# Swapping residues in an antibody against a DUF1858 protein

The target was a DUF1858 domain-containing protein from Bacillota.

Target sequence: MEKVLNIHESIFDMVSRHPEVVGIMVELGFKDIAKPGMLQTAGRIMTLSKGMKLKKMNMETVRLTFQQHGFHVIE

Starting antibody Fv: VH: EVQLLESGGGLVQPGGSLRLSCAASGFTFGDNSMSWVRQAPGKGLELVSDIFSKDNLGATYYSDSVKDRFTISRDDSKNTLYLQMNSLRAEDTAVYYCTVDADDDDEYWGQGTLVTVSS VL: DIQLTQSPSSLSASVGDRVTITCRASQSLRYGGIDFLHWYQQKPGKAPKLLIYRASILQSGVPSRFSGSGSGTDFTLTISSLQPEDFATYYCQHNYPDGSTFGGGTKVEIK

This is the structural model for those sequences.
Amino acid sequence: MEKVLNIHESIFDMVSRHPEVVGIMVELGFKDIAKPGMLQTAGRIMTLSKGMKLKKMNMETVRLTFQQHGFHVIE
Amino acid sequence: EVQLLESGGGLVQPGGSLRLSCAASGFTFGDNSMSWVRQAPGKGLELVSDIFSKDNLGATYYSDSVKDRFTISRDDSKNTLYLQMNSLRAEDTAVYYCTVDADDDDEYWGQGTLVTVSS
Amino acid sequence: DIQLTQSPSSLSASVGDRVTITCRASQSLRYGGIDFLHWYQQKPGKAPKLLIYRASILQSGVPSRFSGSGSGTDFTLTISSLQPEDFATYYCQHNYPDGSTFGGGTKVEIK
Repeated sequence: MEKVLNIHESIFDMVSRHPEVVGIMVELGFKDIAKPGMLQTAGRIMTLSKGMKLKKMNMETVRLTFQQHGFHVIE
Repeated sequence: EVQLLESGGGLVQPGGSLRLSCAASGFTFGDNSMSWVRQAPGKGLELVSDIFSKDNLGATYYSDSVKDRFTISRDDSKNTLYLQMNSLRAEDTAVYYCTVDADDDDEYWGQGTLVTVSS
Repeated sequence: DIQLTQSPSSLSASVGDRVTITCRASQSLRYGGIDFLHWYQQKPGKAPKLLIYRASILQSGVPSRFSGSGSGTDFTLTISSLQPEDFATYYCQHNYPDGSTFGGGTKVEIK
């Protein structure tokens, strides 16, 4: 199955389908994702889109990083 | 420089309540996740609770051992983290540390405050 | 439930010795190229201090005689030349997945 990442879905759902996403997000600077309880609480509401805005991250950087890990990114 | 100072520990009877405080300085308090970690005498470390940054909706996490008895909270205007401990048990006896991953991605710990739950 | 088993539980060594401490996880801690295993030092009466994060990255201000290696389930903390100030208990810790667990600790005594 093709690995697809939608920036508007919850982080919890992304990680549930693709556990490796947690490491990729830590690589991008989202270090709190790996803290106990984060995915089960804030992660059910937070999206990559929202996280990028909060951290003022460049969409191109995020897309390229996920592409290097075999993901097709949908906006 | 990051500084964390815990207070509020002491001797309490089983079933009692106690509120711990952690005064923080040297970092942007509301932008960082913080935790309480405890260490029973002669034992290892145990995560007690997390409170996440404002950007992560201030969400909280509790270990199963303290869920429904302990409440973590923070007052950003006072740069202070709290742990309200209710229905205390002998197994809650420990040194309680507050911790933070500060803005520079370094992890800092306070000196700890001792809670003793004994008849 | 992830369990961390440290070995040995205690050891005695002389100043200058190479010391190796192991930590074994009950399941892999490696996700997306990151190992979520960390090492702490704790001296008597003091708070723990982070030494190494993500298995192998040395925390700022930590002497270079400390190093971490391993991946997945098997991890090693090495002190290349033991110093008198390294008398402490060392803990491994994971923080992902399934909450956070600390190992049982390894007490290092200097002869």

All structures here were modelled, so every binding effect is a prediction rather than a measurement.

## H:D101→F + H:D105→L + L:S100→Q

H: and L: mark the antibody's heavy and light chains, each numbered sequentially; target residues have no prefix. In CDR-H3, H:D101 formed a salt bridge with K35, as H:D105 did with K31. In CDR-L3, L:S100 grazed P36.

This variant ranked far worse than the starting design, which remained the incumbent, our best so far. No reliable pose emerged. Trading both acids for hydrophobic residues probably left the lysines without partners.

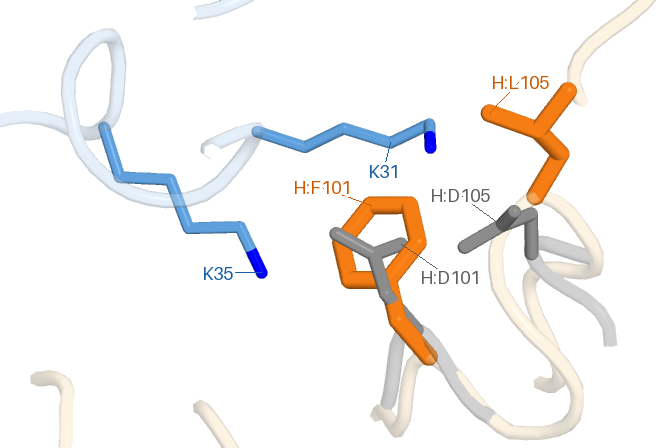
H:D101→F + H:D105→L laid onto the earlier pose, with old side chains gray, new ones orange, and target K31 and K35 blue. Here and below, any dashes link polar atoms that lie close in one sampled model; only those that persist from model to model count as bonds in the text.

## H:S33→R + H:N56→W + L:G32→N

H:S33 in CDR-H1 and H:N56 in CDR-H2 both hydrogen-bonded to D32, and H:N56 also rested against M38. L:G32 in CDR-L1 skimmed E20, G23, I24 and H69.

The swaps were predicted to destabilize the complex severely and were dropped. The antibody could not be placed confidently, perhaps because every new side chain needed more room than the old.

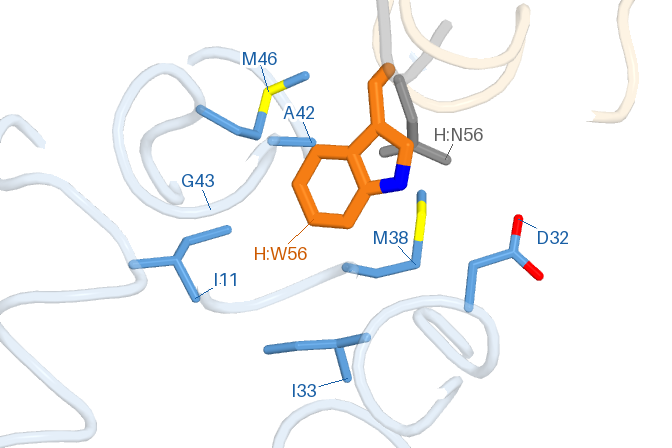
H:N56→W with target residues including D32, M38 and A42.

## H:L57→F + H:D104→N + L:N95→E

H:L57 in CDR-H2 leaned on I45, while H:D104 in CDR-H3 had no lasting contact. L:N95 in CDR-L3 brushed A34, K35 and P36.

The predicted effect was positive, and this became the incumbent. H:F57 reached across A42, I45 and M46, L:E95 settled against A34, and H:N104 still had no steady partner. The ring plausibly covered that hydrophobic patch more fully than leucine, although no swap was tested alone.

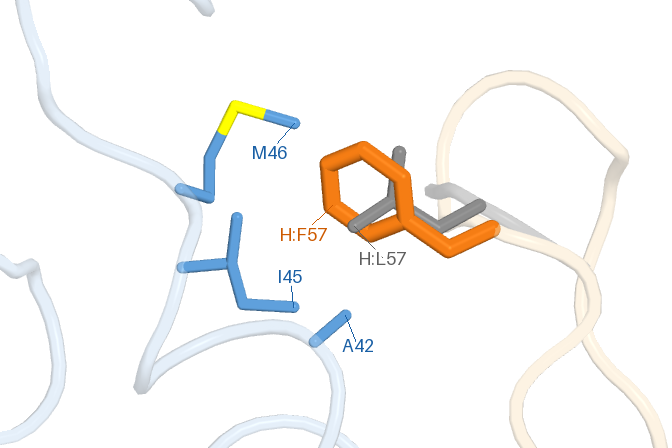
H:L57→F with target A42, I45 and M46.

## H:F52→R + H:F57→W + L:S100→N

Here two CDR-H2 rings changed: H:F52, which lay against K35, G37 and M38, and H:F57, which covered A42, I45 and M46. L:S100 only just reached P36.

The combination was computed to be strongly unfavorable, so the incumbent stayed. Without a trustworthy pose, we can only speculate that arginine was repelled by K35, or that tryptophan outgrew its patch.

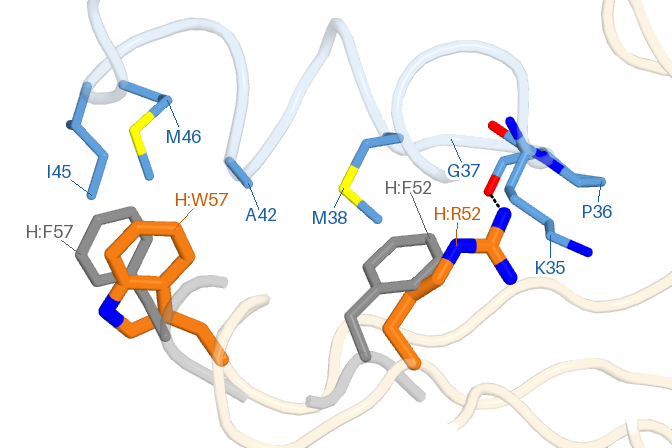
H:F52→R + H:F57→W with target residues including K35, M38, I45 and M46.

## H:D50→S + L:Y96→N + L:P97→Y

H:D50 in CDR-H2 grazed P36. In CDR-L3, L:Y96 sat against V22, A34 and L39, while its neighbour L:P97 made no consistent contact.

This variant was predicted to strengthen binding and took over as the incumbent. In effect, the tyrosine had moved along by one position. L:Y97 lay against V15, V22 and L39, and its backbone hydrogen-bonded to Q40 and the backbone of G37. L:N96 made only glancing contacts, and H:S50 no steady ones. Nearby, L:E95 left A34 for P36 and a salt bridge with K35.

Replacing proline frees a backbone amide and loosens a loop, which may have helped this one fit, but the credit belongs to the whole set.

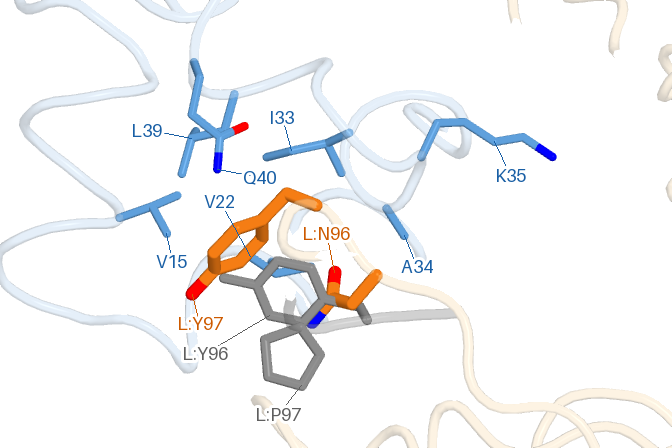
L:Y96→N + L:P97→Y, with the old binder laid onto the new pose and target residues including V15, V22, L39 and Q40.

## L:N96→V + L:G99→V + L:S100→T

All three sites lay in CDR-L3. L:N96 lightly touched V22 and the stretch from I33 to P36; L:G99 and L:S100 skimmed P36.

The variant ranked worse and was set aside. L:V96 met V22, and L:D98 gained hydrogen bonds to Q40 and the G37 backbone. However, H:N56 lost its hydrogen bond to D32, and L:E95 its salt bridge with K35. These β-branched residues may have reshaped the loop at the expense of those polar pairs.

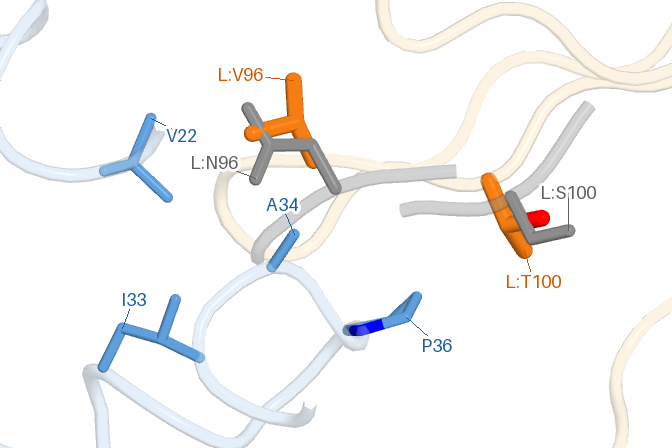
L:N96→V + L:S100→T with target V22, I33, A34 and P36.

## H:N104→S + L:Y31→F + L:R54→H

H:N104 had no steady partner, L:Y31 in CDR-L1 rested on P19, and L:R54 in CDR-L2 brushed V26 and K31.

The predicted effect was roughly neutral, leaving the incumbent in place. L:F31 kept the P19 contact, L:H54 still grazed V26, and H:S104 remained unengaged. The ring at L:31 apparently did its job without the hydroxyl.

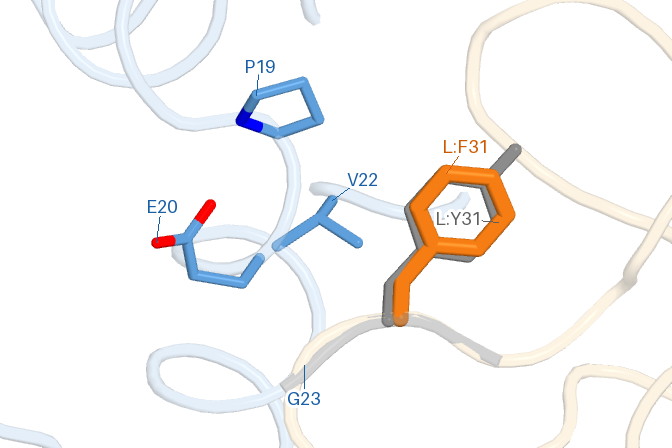
L:Y31→F with target P19, E20, V22 and G23.

## H:S33→G + H:D105→L

Both old residues had polar partners: H:S33 hydrogen-bonded to D32, and H:D105 formed a salt bridge with K31.

This pair ranked about the same and was not kept. H:G33 made no lasting contact, but H:L105 lay against K31. Lysine has a long hydrocarbon stem, so nonpolar contact may have offset the lost charge pairing. This also suggests that H:D105→L alone did not explain the first variant's result.

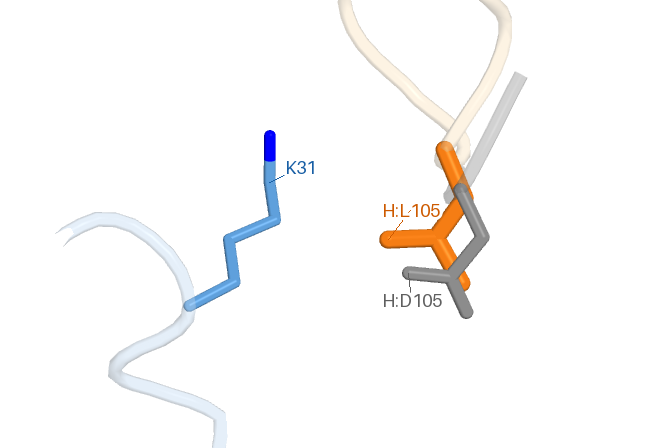
H:D105→L with target K31.

## H:F52→Y + L:G32→A

These swaps added just a hydroxyl and a methyl group. H:F52 had rested against K35 and M38, and L:G32 had skimmed E20, G23, I24 and H69.

Together they were predicted to stabilize the complex, giving a new incumbent. H:Y52 kept the ring's contacts and added a hydrogen bond to the P36 backbone. L:A32 nestled against E20, G23 and I24. Meanwhile, H:S33 switched its hydrogen bond from D32 to K35, and L:E95 lost its salt bridge. Either addition could have helped by filling a small gap.

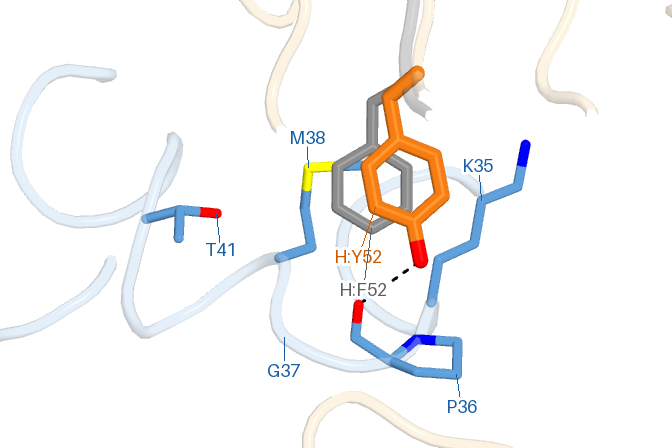
H:F52→Y with target K35, P36, G37, M38 and T41.

## H:Y52→F + H:F57→E + L:Y97→K

Now consider three aromatic sites at once. H:Y52 engaged K35, P36 and M38; H:F57 covered A42, I45 and M46; and L:Y97 contacted V15, V22, L39 and the G37 backbone.

The predicted effect was strongly negative, and the incumbent held. The pose shifted, H:F52 ended up on I45, and neither H:E57 nor L:K97 found a steady partner. Most likely, the charged side chains were poor matches for the hydrophobic patches.

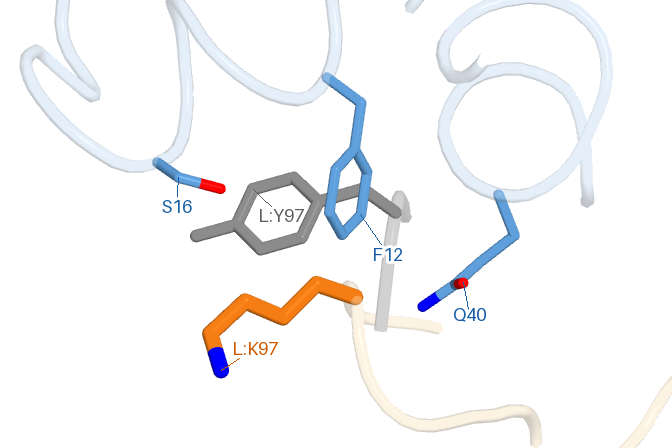
L:Y97→K, with the old binder laid onto the new pose, and target F12, S16 and Q40.

## L:Y97→W + L:G99→Y

Both CDR-L3 residues grew. L:Y97 had spanned V15, V22 and L39, whereas L:G99 had scarcely reached P36.

This was computed to be unfavorable and was discarded. L:W97 kept V22, L39 and the backbone bond to G37, adding another to A34, but it lost V15. L:Y99 still only grazed P36. Tryptophan may have fitted less well, or the loop may have needed glycine's flexibility.

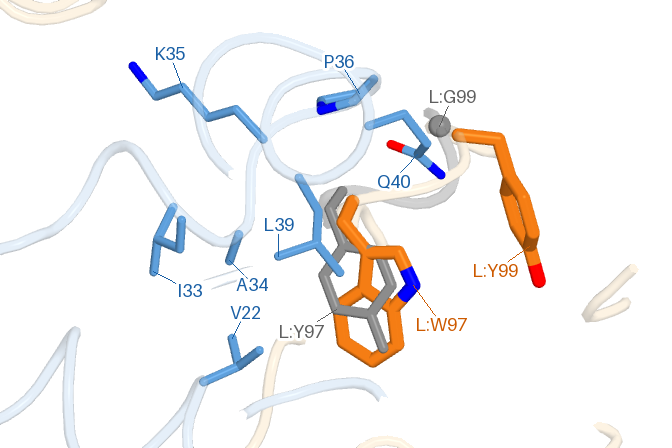
L:Y97→W + L:G99→Y with target residues including V22, A34, P36 and L39.

## H:F57→Y + L:Y97→M

H:F57, on A42, I45 and M46, gained a hydroxyl. L:Y97, on V15, V22 and L39, traded its ring for a flexible chain.

The pair was predicted to weaken binding, so the incumbent remained. H:Y57 covered the same patch. L:M97 made backbone bonds to A34 and G37, but of the hydrophobic trio it retained only V22. L:Y31 also left P19 and E20. Thinner light-chain packing seems a likely cause, though the new hydroxyl may have contributed.

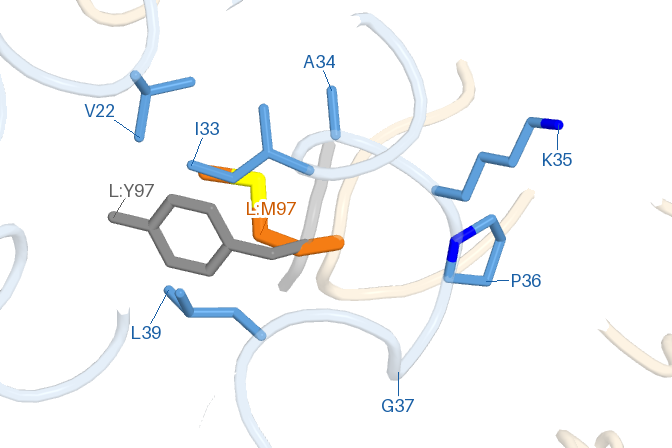
L:Y97→M with target residues including V22, A34, G37 and L39.

## H:Y52→F + L:Y97→L

H:Y52 lay on K35 and M38 and hydrogen-bonded to the P36 backbone. L:Y97 covered V15, V22 and L39 while pairing its backbone with that of G37.

This variant ranked far worse and went no further. H:F52 stayed on K35 and M38 but lost the P36 bond. L:L97 kept L39 and bonded to Q40 through its backbone, giving up V15, V22 and G37. Hydrogen bonds from H:S33 and H:N56 disappeared too. Since earlier incumbents carried H:F52, leucine's shorter reach was the likelier problem.

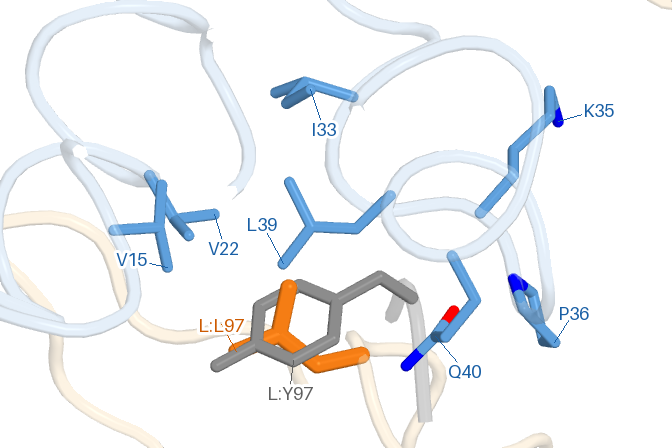
L:Y97→L with target residues including V15, V22, L39 and Q40.

## H:S53→R + L:N96→Y

H:S53 in CDR-H2 had no steady contact. L:N96, which now rested on A34, returned to its original tyrosine.

Binding was predicted to weaken sharply, and neither swap was kept. H:R53 merely brushed D32. L:Y96 met V22 and A34, but L:F36 lost V22, L:Y31 lost P19, and H:S33 lost its bond to K35. Adjacent tyrosines may have crowded the surface around V22, although the arginine could share the blame.

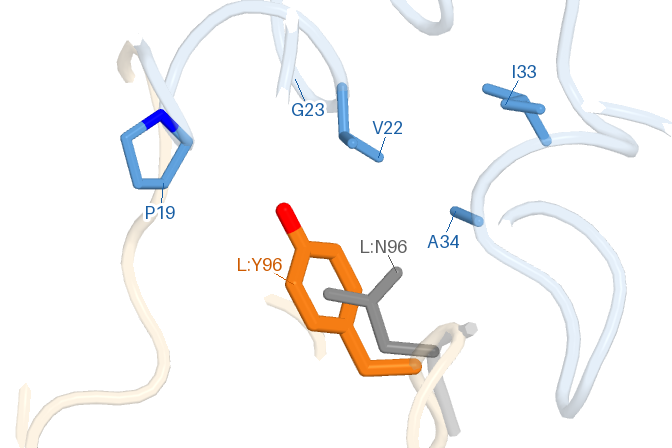
L:N96→Y with target P19, V22, G23, I33 and A34.

## H:Y52→G + L:A32→K

One side chain vanished and another lengthened. H:Y52 had engaged K35, P36 and M38, and L:A32 had fitted against E20, G23 and I24.

The result was computed to be highly unfavorable, leaving the incumbent unchanged. H:G52 hardly reached M38. L:K32 touched E20, I24 and H69 but came close to the like-charged K3. Both the missing ring and that repulsion plausibly counted against it.

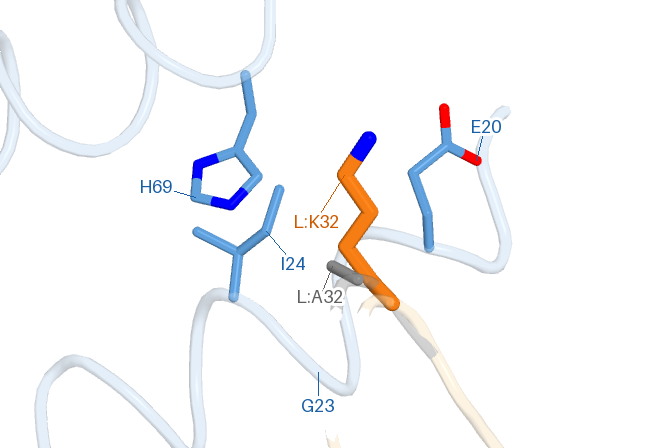
L:A32→K with target E20, G23, I24 and H69.

## The accumulated swaps

The best design overall carried H:D50→S + H:F52→Y + H:L57→F + H:D104→N + L:G32→A + L:N95→E + L:Y96→N + L:P97→Y. It ranked far better than the start, and its interface was modelled with confidence.

Final sequence: VH: EVQLLESGGGLVQPGGSLRLSCAASGFTFGDNSMSWVRQAPGKGLELVSSIYSKDNFGATYYSDSVKDRFTISRDDSKNTLYLQMNSLRAEDTAVYYCTVDADNDDEYWGQGTLVTVSS VL: DIQLTQSPSSLSASVGDRVTITCRASQSLRYAGIDFLHWYQQKPGKAPKLLIYRASILQSGVPSRFSGSGSGTDFTLTISSLQPEDFATYYCQHENYDGSTFGGGTKVEIK

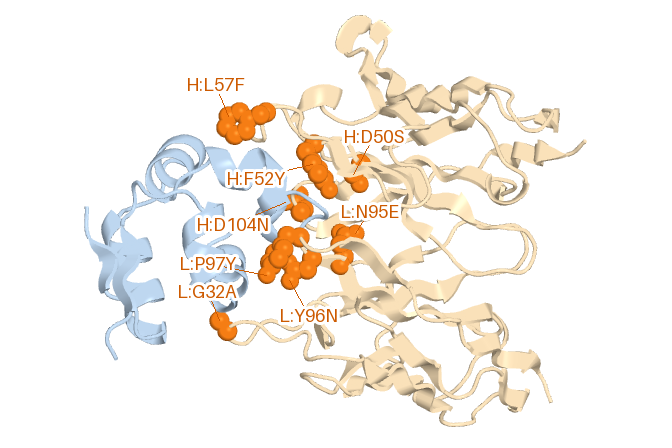
The whole final complex, with the target pale blue, the binder pale orange, and side chains that differ from the start as orange spheres.

## What this target wants from a binder

The predictions favored aromatic side chains on and around the target's K35–G37 loop. Tyrosine at H:52 covered K35 and M38 and bonded to the P36 backbone. Phenylalanine at H:57 covered A42, I45 and M46. Tyrosine at L:97 spanned V15, V22 and L39, with its backbone paired to G37.

Around these, they favored compact residues: alanine at L:32, asparagine at L:96 and glycine at L:99. H:L47, H:Y61 and L:E95 surrounded P36, while the rings of L:Y31 and L:F36 lay along the helical surface from P19 to V26. Polar H:S33, H:N56 and H:D105 paired with K35, D32 and K31 respectively, though an earlier incumbent tolerated losing H:S33 and H:D105.

The predictions disfavored charges on the hydrophobic patches, losing the ring at H:52, replacing L:Y97, and extra bulk at the compact positions. Because swaps always came in groups, each single-position preference remains an inference.